# Reading the interface of a minibinder for prefoldin subunit beta

We began with a 71-residue minibinder that sat against its target, prefoldin subunit beta, using two strands and a helix. All structures and binding effects described here were computed, and none was measured.

Target sequence: MDNPNTQDIQALVQELQLARNQIQTVSTQINEISLTLESLSKQDKNRPVFRAVGNLLLEVDDRDELVNELSTSKETFESHLQRMVERENELRSQYDSVVSSME

Starting design: SERLSKDEVVALLRRMLRRGREQGDEEMTAEVAAALRRVLEAPDDAEYLVTFLPLPNRKGEIAMSMIIIDD

Predicted complex (target, then binder):
């Protein structure tokens, strides 16, 4: 079995990788929401928008409601991203501290 | 996200329509058929942005939604 310092570092590396994966996932979602909002703003209002959730497909009749939902979702994900970045910074600091304490 | 041609969106909707019929889902089948009719009316060179986003569903739960925009 590894010694206790090695196990602590291995745990921190795993948490760092998880945090980085979460940041990448949320960042991708924010970018997709932004692209969708941009497309809606440019679209001719006479052209259709479809929304599918599971096996239901509906033409959107209230585009402003969809824009509001997307904007709210984006704000929520941006808040999540900020917390995830703060967590990653904390883990990175802890990692550096543990490594520095090893001689 | 993906940009799809009219033909590619038609193919997607036809696959969804086949799936709805196989499952006996009358509501899904009717809604997909209506969407397909709308897309078939578009010019042949129409392009669509297709994105997948987590959005609230009818129950208020967050679920992945496909958004198809004729832009």

The binder's third strand paired with a target strand, with backbone hydrogen bonds from binder M66, I68 and D70 to target A52, F50 and P48, respectively. Its second strand lay across the target's helices, while its second helix covered target F50 and the stretch from N55 to E59. Each round edited the running best, initially this design.

## Round 1: P56Q

P56Q weakened predicted binding. At the end of the binder's second strand, proline had made a backbone hydrogen bond to target R51. Glutamine lost that bond and only grazed target E69, T72 and S73. Proline's ring restricts the backbone, so it may have held this segment in a useful shape.

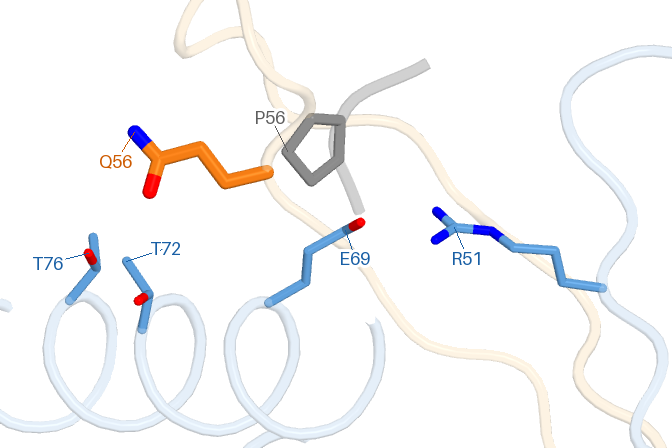
P56Q is shown near target R51, E69, T72 and T76, with the old side chain gray, the new one orange and target residues blue. Only one of the repeated predictions is pictured each time, with dashes for its possible hydrogen bonds; the text follows the consensus of the predictions, so the two can differ.

## Round 2: E27L

With E27L, the design was predicted to bind worse. Both side chains rested against target L56 from the binder's second helix. Leucine might seem the natural partner for another leucine, but it added no contact, and the contacts leave the decline unexplained.

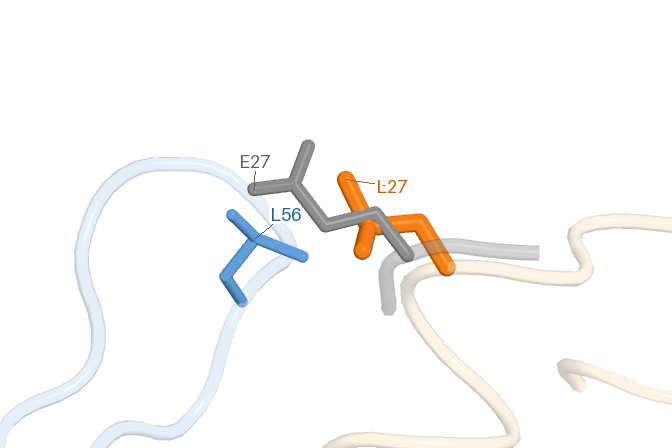
E27L is shown beside target L56.

## Round 3: L53Q

L53Q left predicted binding essentially unchanged. In the second strand, leucine had touched target E32, I33 and T36. Glutamine hydrogen-bonded to target Q29 and T36 and lay against I33 and L70. The new bonds may have just repaid the cost of taking an amide out of water. The starting design remained the running best.

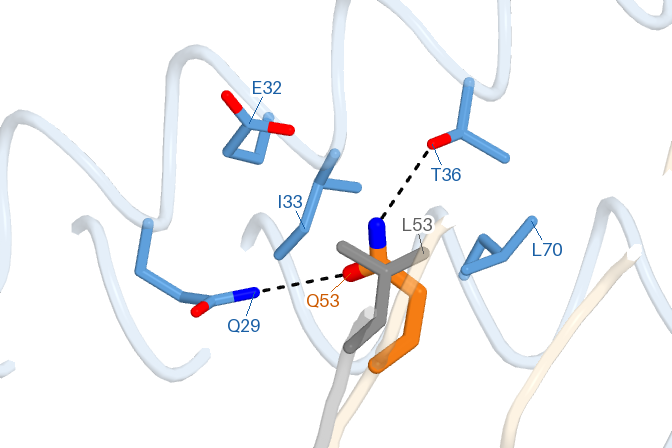
L53Q is shown among target Q29, E32, I33, T36 and L70.

## Round 4: I67R/D71Q

Predicted binding was far weaker with I67R/D71Q. Binder I67, in the third strand, had leaned on target R51, and the binder's terminal D71 had hydrogen-bonded to target S39. The variant could not be placed reliably on the target. A positive charge near target R51 is a plausible liability, but neither edit was tested alone.

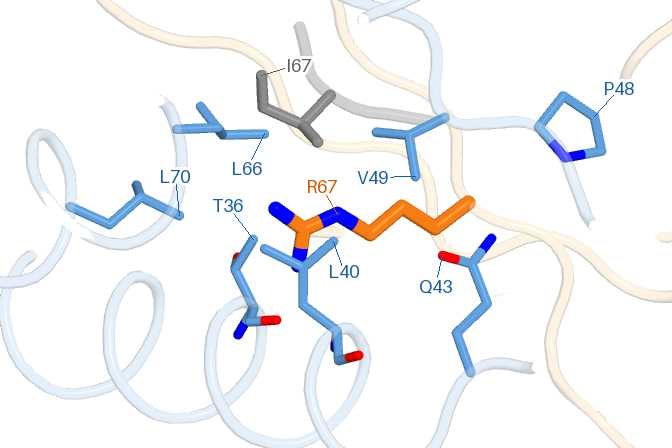
I67R is laid onto the earlier design's pose, with target residues including T36, L40, V49 and L66.

## Round 5: D70Q

D70Q improved predicted binding and gave us a new running best. At the end of the third strand, glutamine kept aspartate's backbone hydrogen bonds to target Q43 and P48, along with its contact with target R47. The salt bridge to that arginine disappeared, while binder D71 exchanged its bond to target S39 for a backbone bond to the arginine. Perhaps the neutral side chain let the tail settle more favorably, which would outweigh an exposed salt bridge.

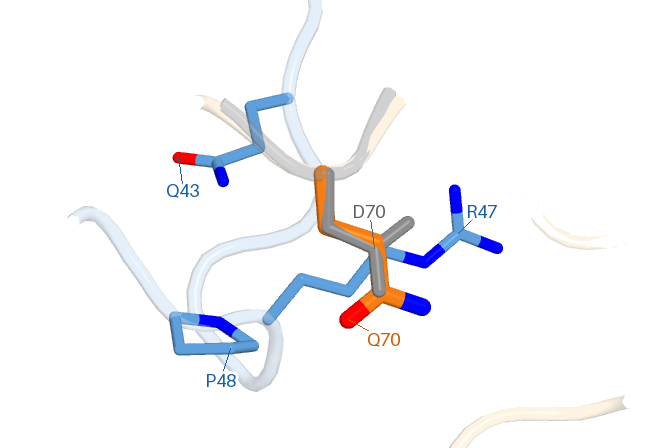
D70Q is shown with target Q43, R47 and P48.

## Round 6: E31D/S65T

The pair E31D/S65T sharply reduced predicted binding. Binder E31 had reached target L58 from the second helix, and binder S65, in the third strand, had brushed target A52. Both edits look conservative, one shortening an acid and the other adding a methyl group. With no dependable model of the complex, we cannot say which mattered or why.

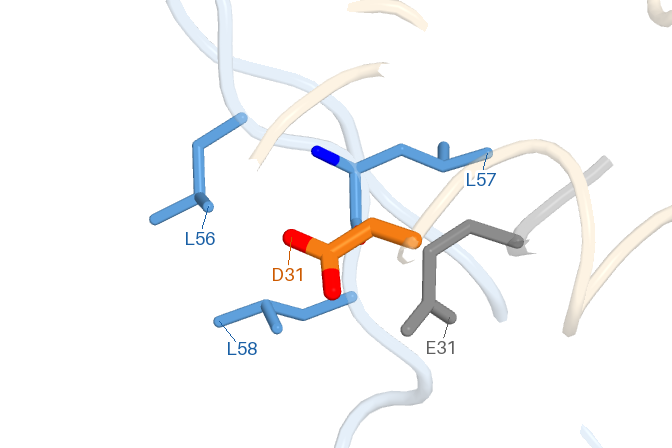
E31D is shown near target L56, L57 and L58.

## Round 7: T51H/P54H

T51H/P54H was predicted to bind worse. In the second strand, H51 traded threonine's hydrogen bond to target E32 for bonds to target T36 and S39. Binder H54 kept proline's contact with target Q29 but lost target F77, and the bond from binder P56 to target R51 went too. Losing proline's rigidity and its fit against an aromatic ring may have outweighed the new bonds, though the edits were not separated.

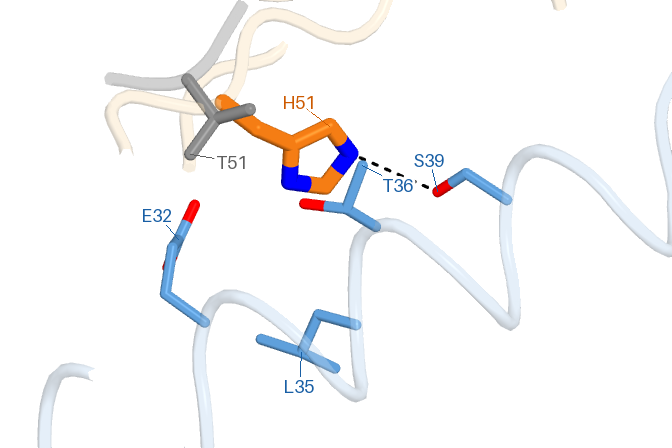
T51H is shown with target E32, L35, T36 and S39.

## Round 8: E31Y/D71L

Predicted binding was stronger with E31Y/D71L, and both edits were carried forward. Where glutamate had touched target L58, tyrosine spanned target L56 and L58, and binder M16 now met target L57. At the tail, leucine preserved the backbone bond to target R47. An aromatic ring suits a leucine patch, but the gain could also have come from the tail edit or from shedding negative charge.

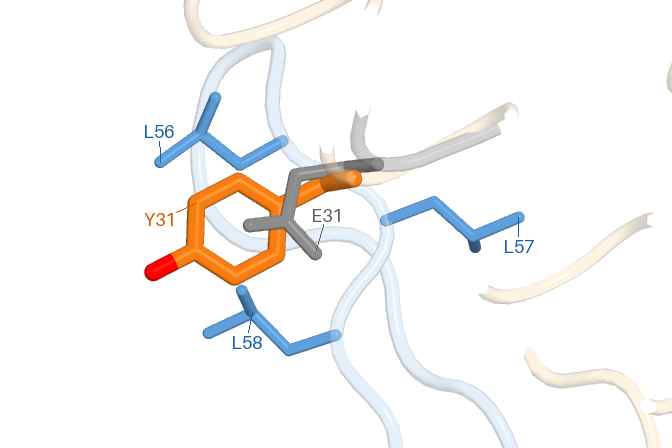
E31Y is shown near target L56, L57 and L58.

## Round 9: D25K/E27K

D25K/E27K made little difference to predicted binding and was not kept. In a binder loop, K25 lost aspartate's hydrogen bond to target N55, while binder K27 still lay against target L56. Two charge reversals were tolerated together, suggesting that this edge of the interface had no strict need for acids.

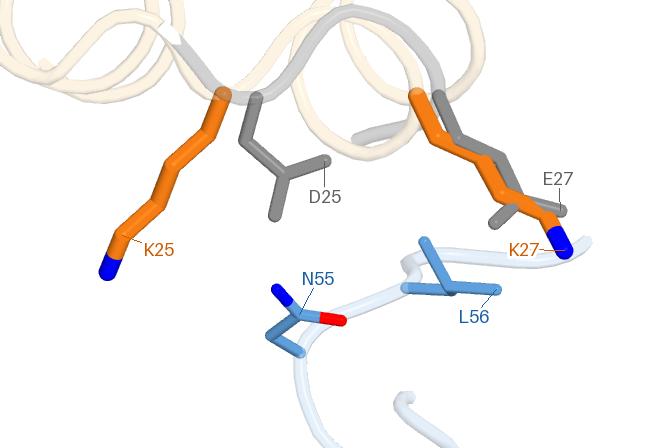
D25K and E27K are shown beside target N55 and L56.

## Round 10: F52H/L53V

F52H/L53V was predicted to bind better and became the running best. Phenylalanine had only skimmed target Q29, whereas histidine made a backbone hydrogen bond to target E32. Valine retained leucine's contacts with target E32, I33 and L70 but gave up T36.

Nearby, binder T51 bonded to target T36, binder I67 touched that same threonine, and binder P54 reached target I33. Valine is compact and favors strands, so it may have helped seat its neighbors, but the credit belongs to the pair.

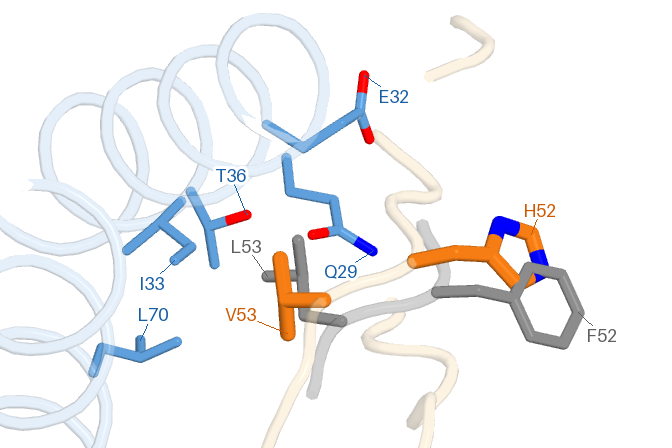
F52H and L53V are shown among target Q29, E32, I33, T36 and L70.

## Round 11: R58M/M66Y

With R58M/M66Y, predicted binding stayed about level, and the running best stood. Methionine took over arginine's contact with target V53 from a binder loop. In the third strand, Y66 kept the backbone pairing with target A52, a bond that needs no particular side chain.

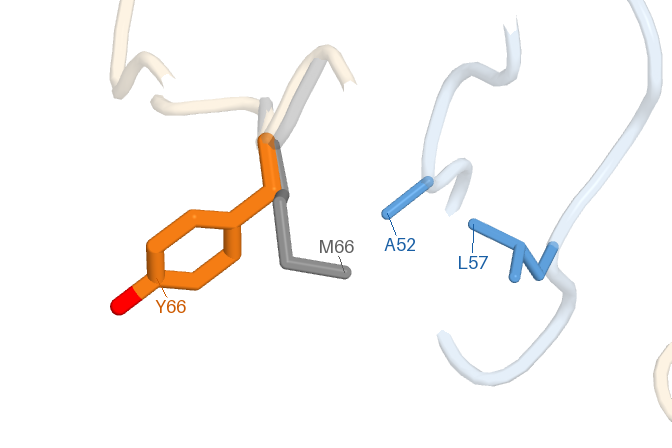
M66Y is shown with target A52 and L57.

## Round 12: Y31S/M64P

Y31S/M64P was predicted to bind about as well as the running best and was set aside. Serine lost tyrosine's contact with target L58, but kept target L56 and hydrogen-bonded to the backbone of target L57. In the third strand, M64 had scarcely reached target Q29, and proline found no lasting partner. A ring at binder position 31 thus appeared dispensable, perhaps because a hydrogen bond could compensate.

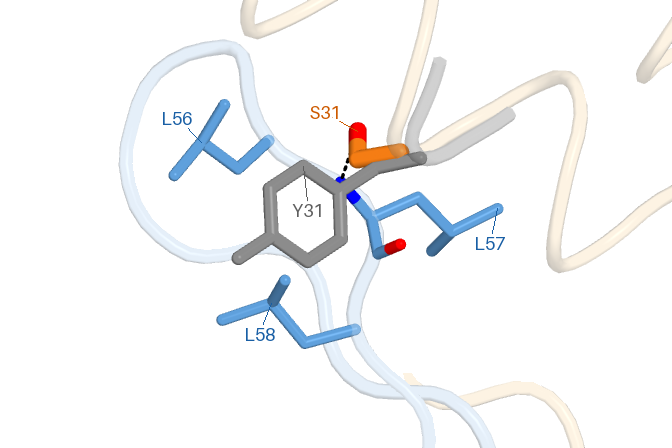
Y31S is shown near target L56, L57 and L58.

## Round 13: A35W/Q70W

A35W/Q70W made predicted binding much weaker. In the second helix, W35 added target L57 to alanine's contact with target F50. Binder W70 stayed beside target R47 and P48 but lost the backbone pairing with P48, and binder M16, D25 and R38 also lost contacts. Either bulky ring, or both, may have pushed a close-fitting interface out of alignment.

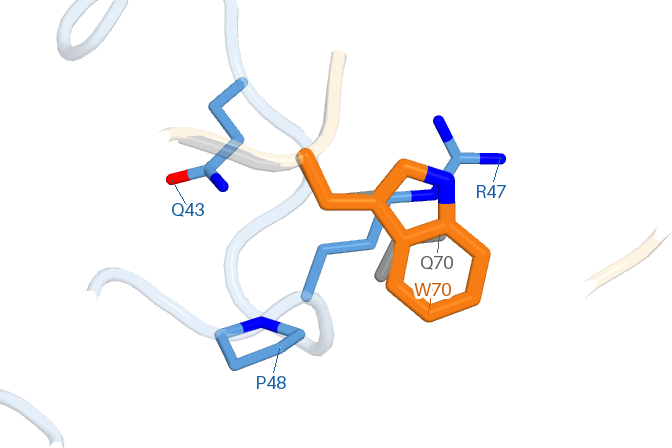
Q70W is shown with target Q43, R47 and P48.

## Round 14: L55I

Predicted binding was effectively unchanged by L55I, so leucine stayed. At this second-strand position, isoleucine kept the contact with target L70 and dropped the one with target E69. The nonpolar contact may be the more useful of the two, and either isomer supplied it.

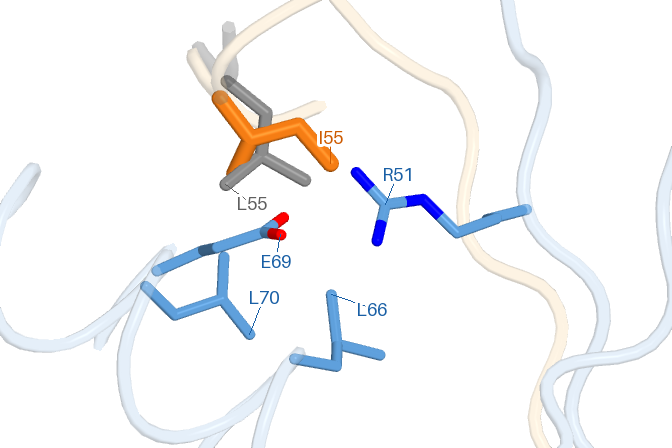
L55I is shown among target R51, L66, E69 and L70.

## Round 15: V53K/I67Y

The V53K/I67Y variant was predicted to bind far worse. Lysine retained valine's contacts with target I33 and L70 but lost target E32, despite their opposite charges. Tyrosine kept isoleucine's contact with target R51 and exchanged target T36 for L66. The bond from binder P56 to target R51 also disappeared. A charge among nonpolar residues, crowding by the ring, or both could account for the result.

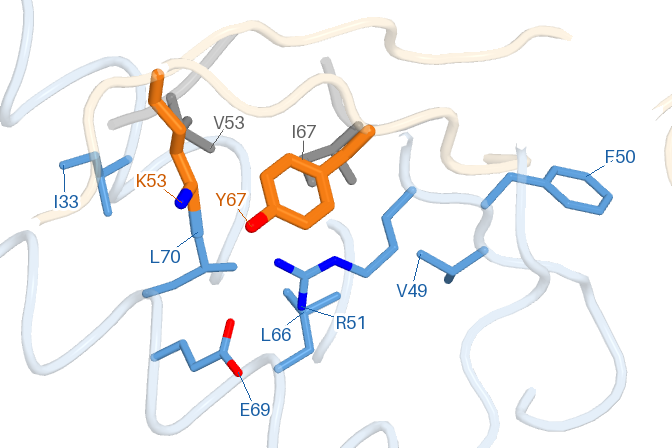
V53K and I67Y are shown with target residues including I33, R51, L66 and L70.

## Round 16: L13V/I68R

L13V/I68R reduced predicted binding. Position 13, in the binder's first helix, made only glancing contact with target L57 before and after. In the third strand, arginine preserved the pairing and contact with target F50 but lost isoleucine's contact with target L57. The bonds from binder S1 and P56 to target E32 and R51, respectively, were also lost. A charge on this hydrophobic patch seems the likelier cause, although it was not isolated.

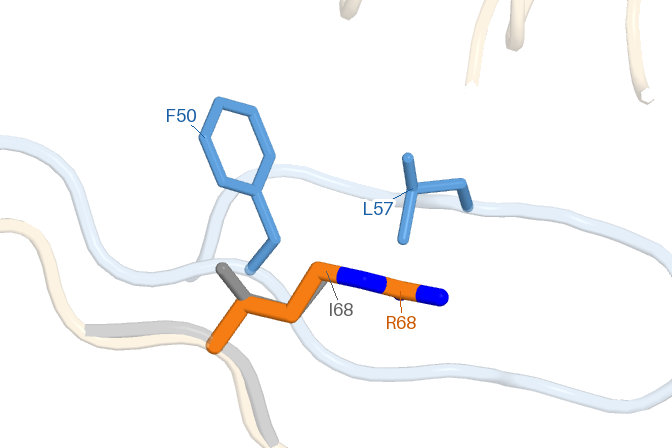
I68R is shown beside target F50 and L57.

## Round 17: I69M

After I69M, predicted binding was much the same, and the edit was not kept. Both third-strand side chains touched target L40 and Q43, with methionine reaching target S39 in place of V49. This site apparently accepted either a branched or a flexible nonpolar group.

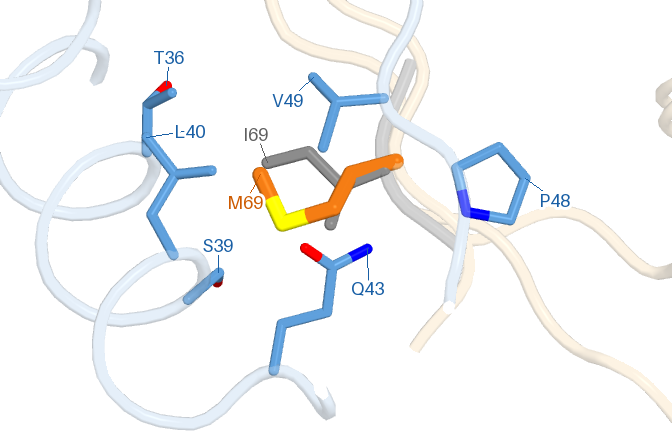
I69M is shown with target residues including S39, L40, Q43 and V49.

## Round 18: R38I

R38I had no clear effect on predicted binding, leaving the running best in place. In the second helix, isoleucine kept arginine's contacts with target P48 and F50 but lost the salt bridge to target E59. Covering those two rings may have mattered more than pairing the charges.

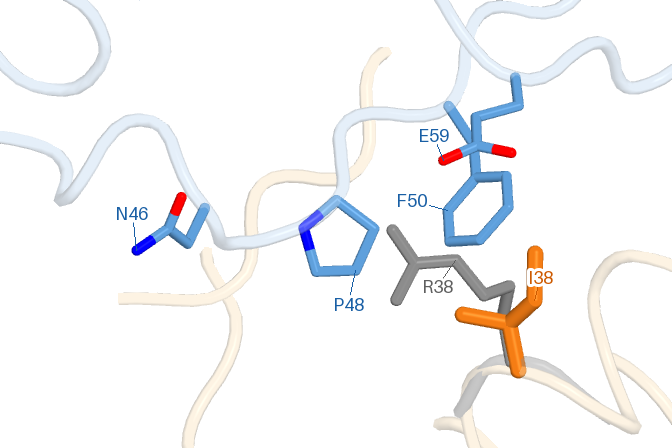
R38I is shown among target N46, P48, F50 and E59.

## The best design and what the target wants

The best design overall carried E31Y/F52H/L53V/D70Q/D71L, and its predicted binding was far stronger than that of the start, with a confidently modelled interface.

Final design: SERLSKDEVVALLRRMLRRGREQGDEEMTAYVAAALRRVLEAPDDAEYLVTHVPLPNRKGEIAMSMIIIQL

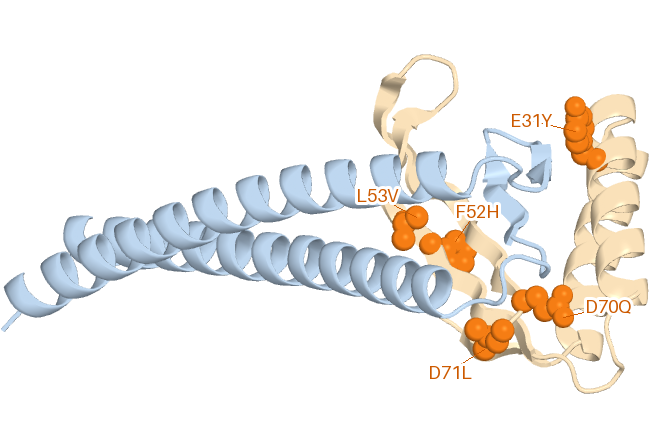
The final complex is shown with the target pale blue, the binder pale orange and side chains that differ from the start as orange spheres.

The predictions favor a binder strand that pairs with target A52, F50 and P48 through the backbone of positions 66, 68 and 70. Along it, they favor isoleucine at 67 and 68, isoleucine or methionine at 69, and glutamine over aspartate at 70. Against the target's helices, they favor binder H52 together with V53, prolines at 54 and 56, and leucine or isoleucine at 55. Over target F50 and the neighboring leucines, the preferred binder helix had a small alanine at 35, tyrosine or serine at 31, and a side chain at 38 able to cover target P48 and F50.

The salt bridges from binder positions 38 and 70 appeared dispensable. The predictions argue against glutamine at binder position 56 and leucine at 27. With less certainty, because those edits came in pairs, they also argue against positive charges at 53, 67 and 68, bulky rings at 35, 67 and 70, and the combinations E31D/S65T and T51H/P54H.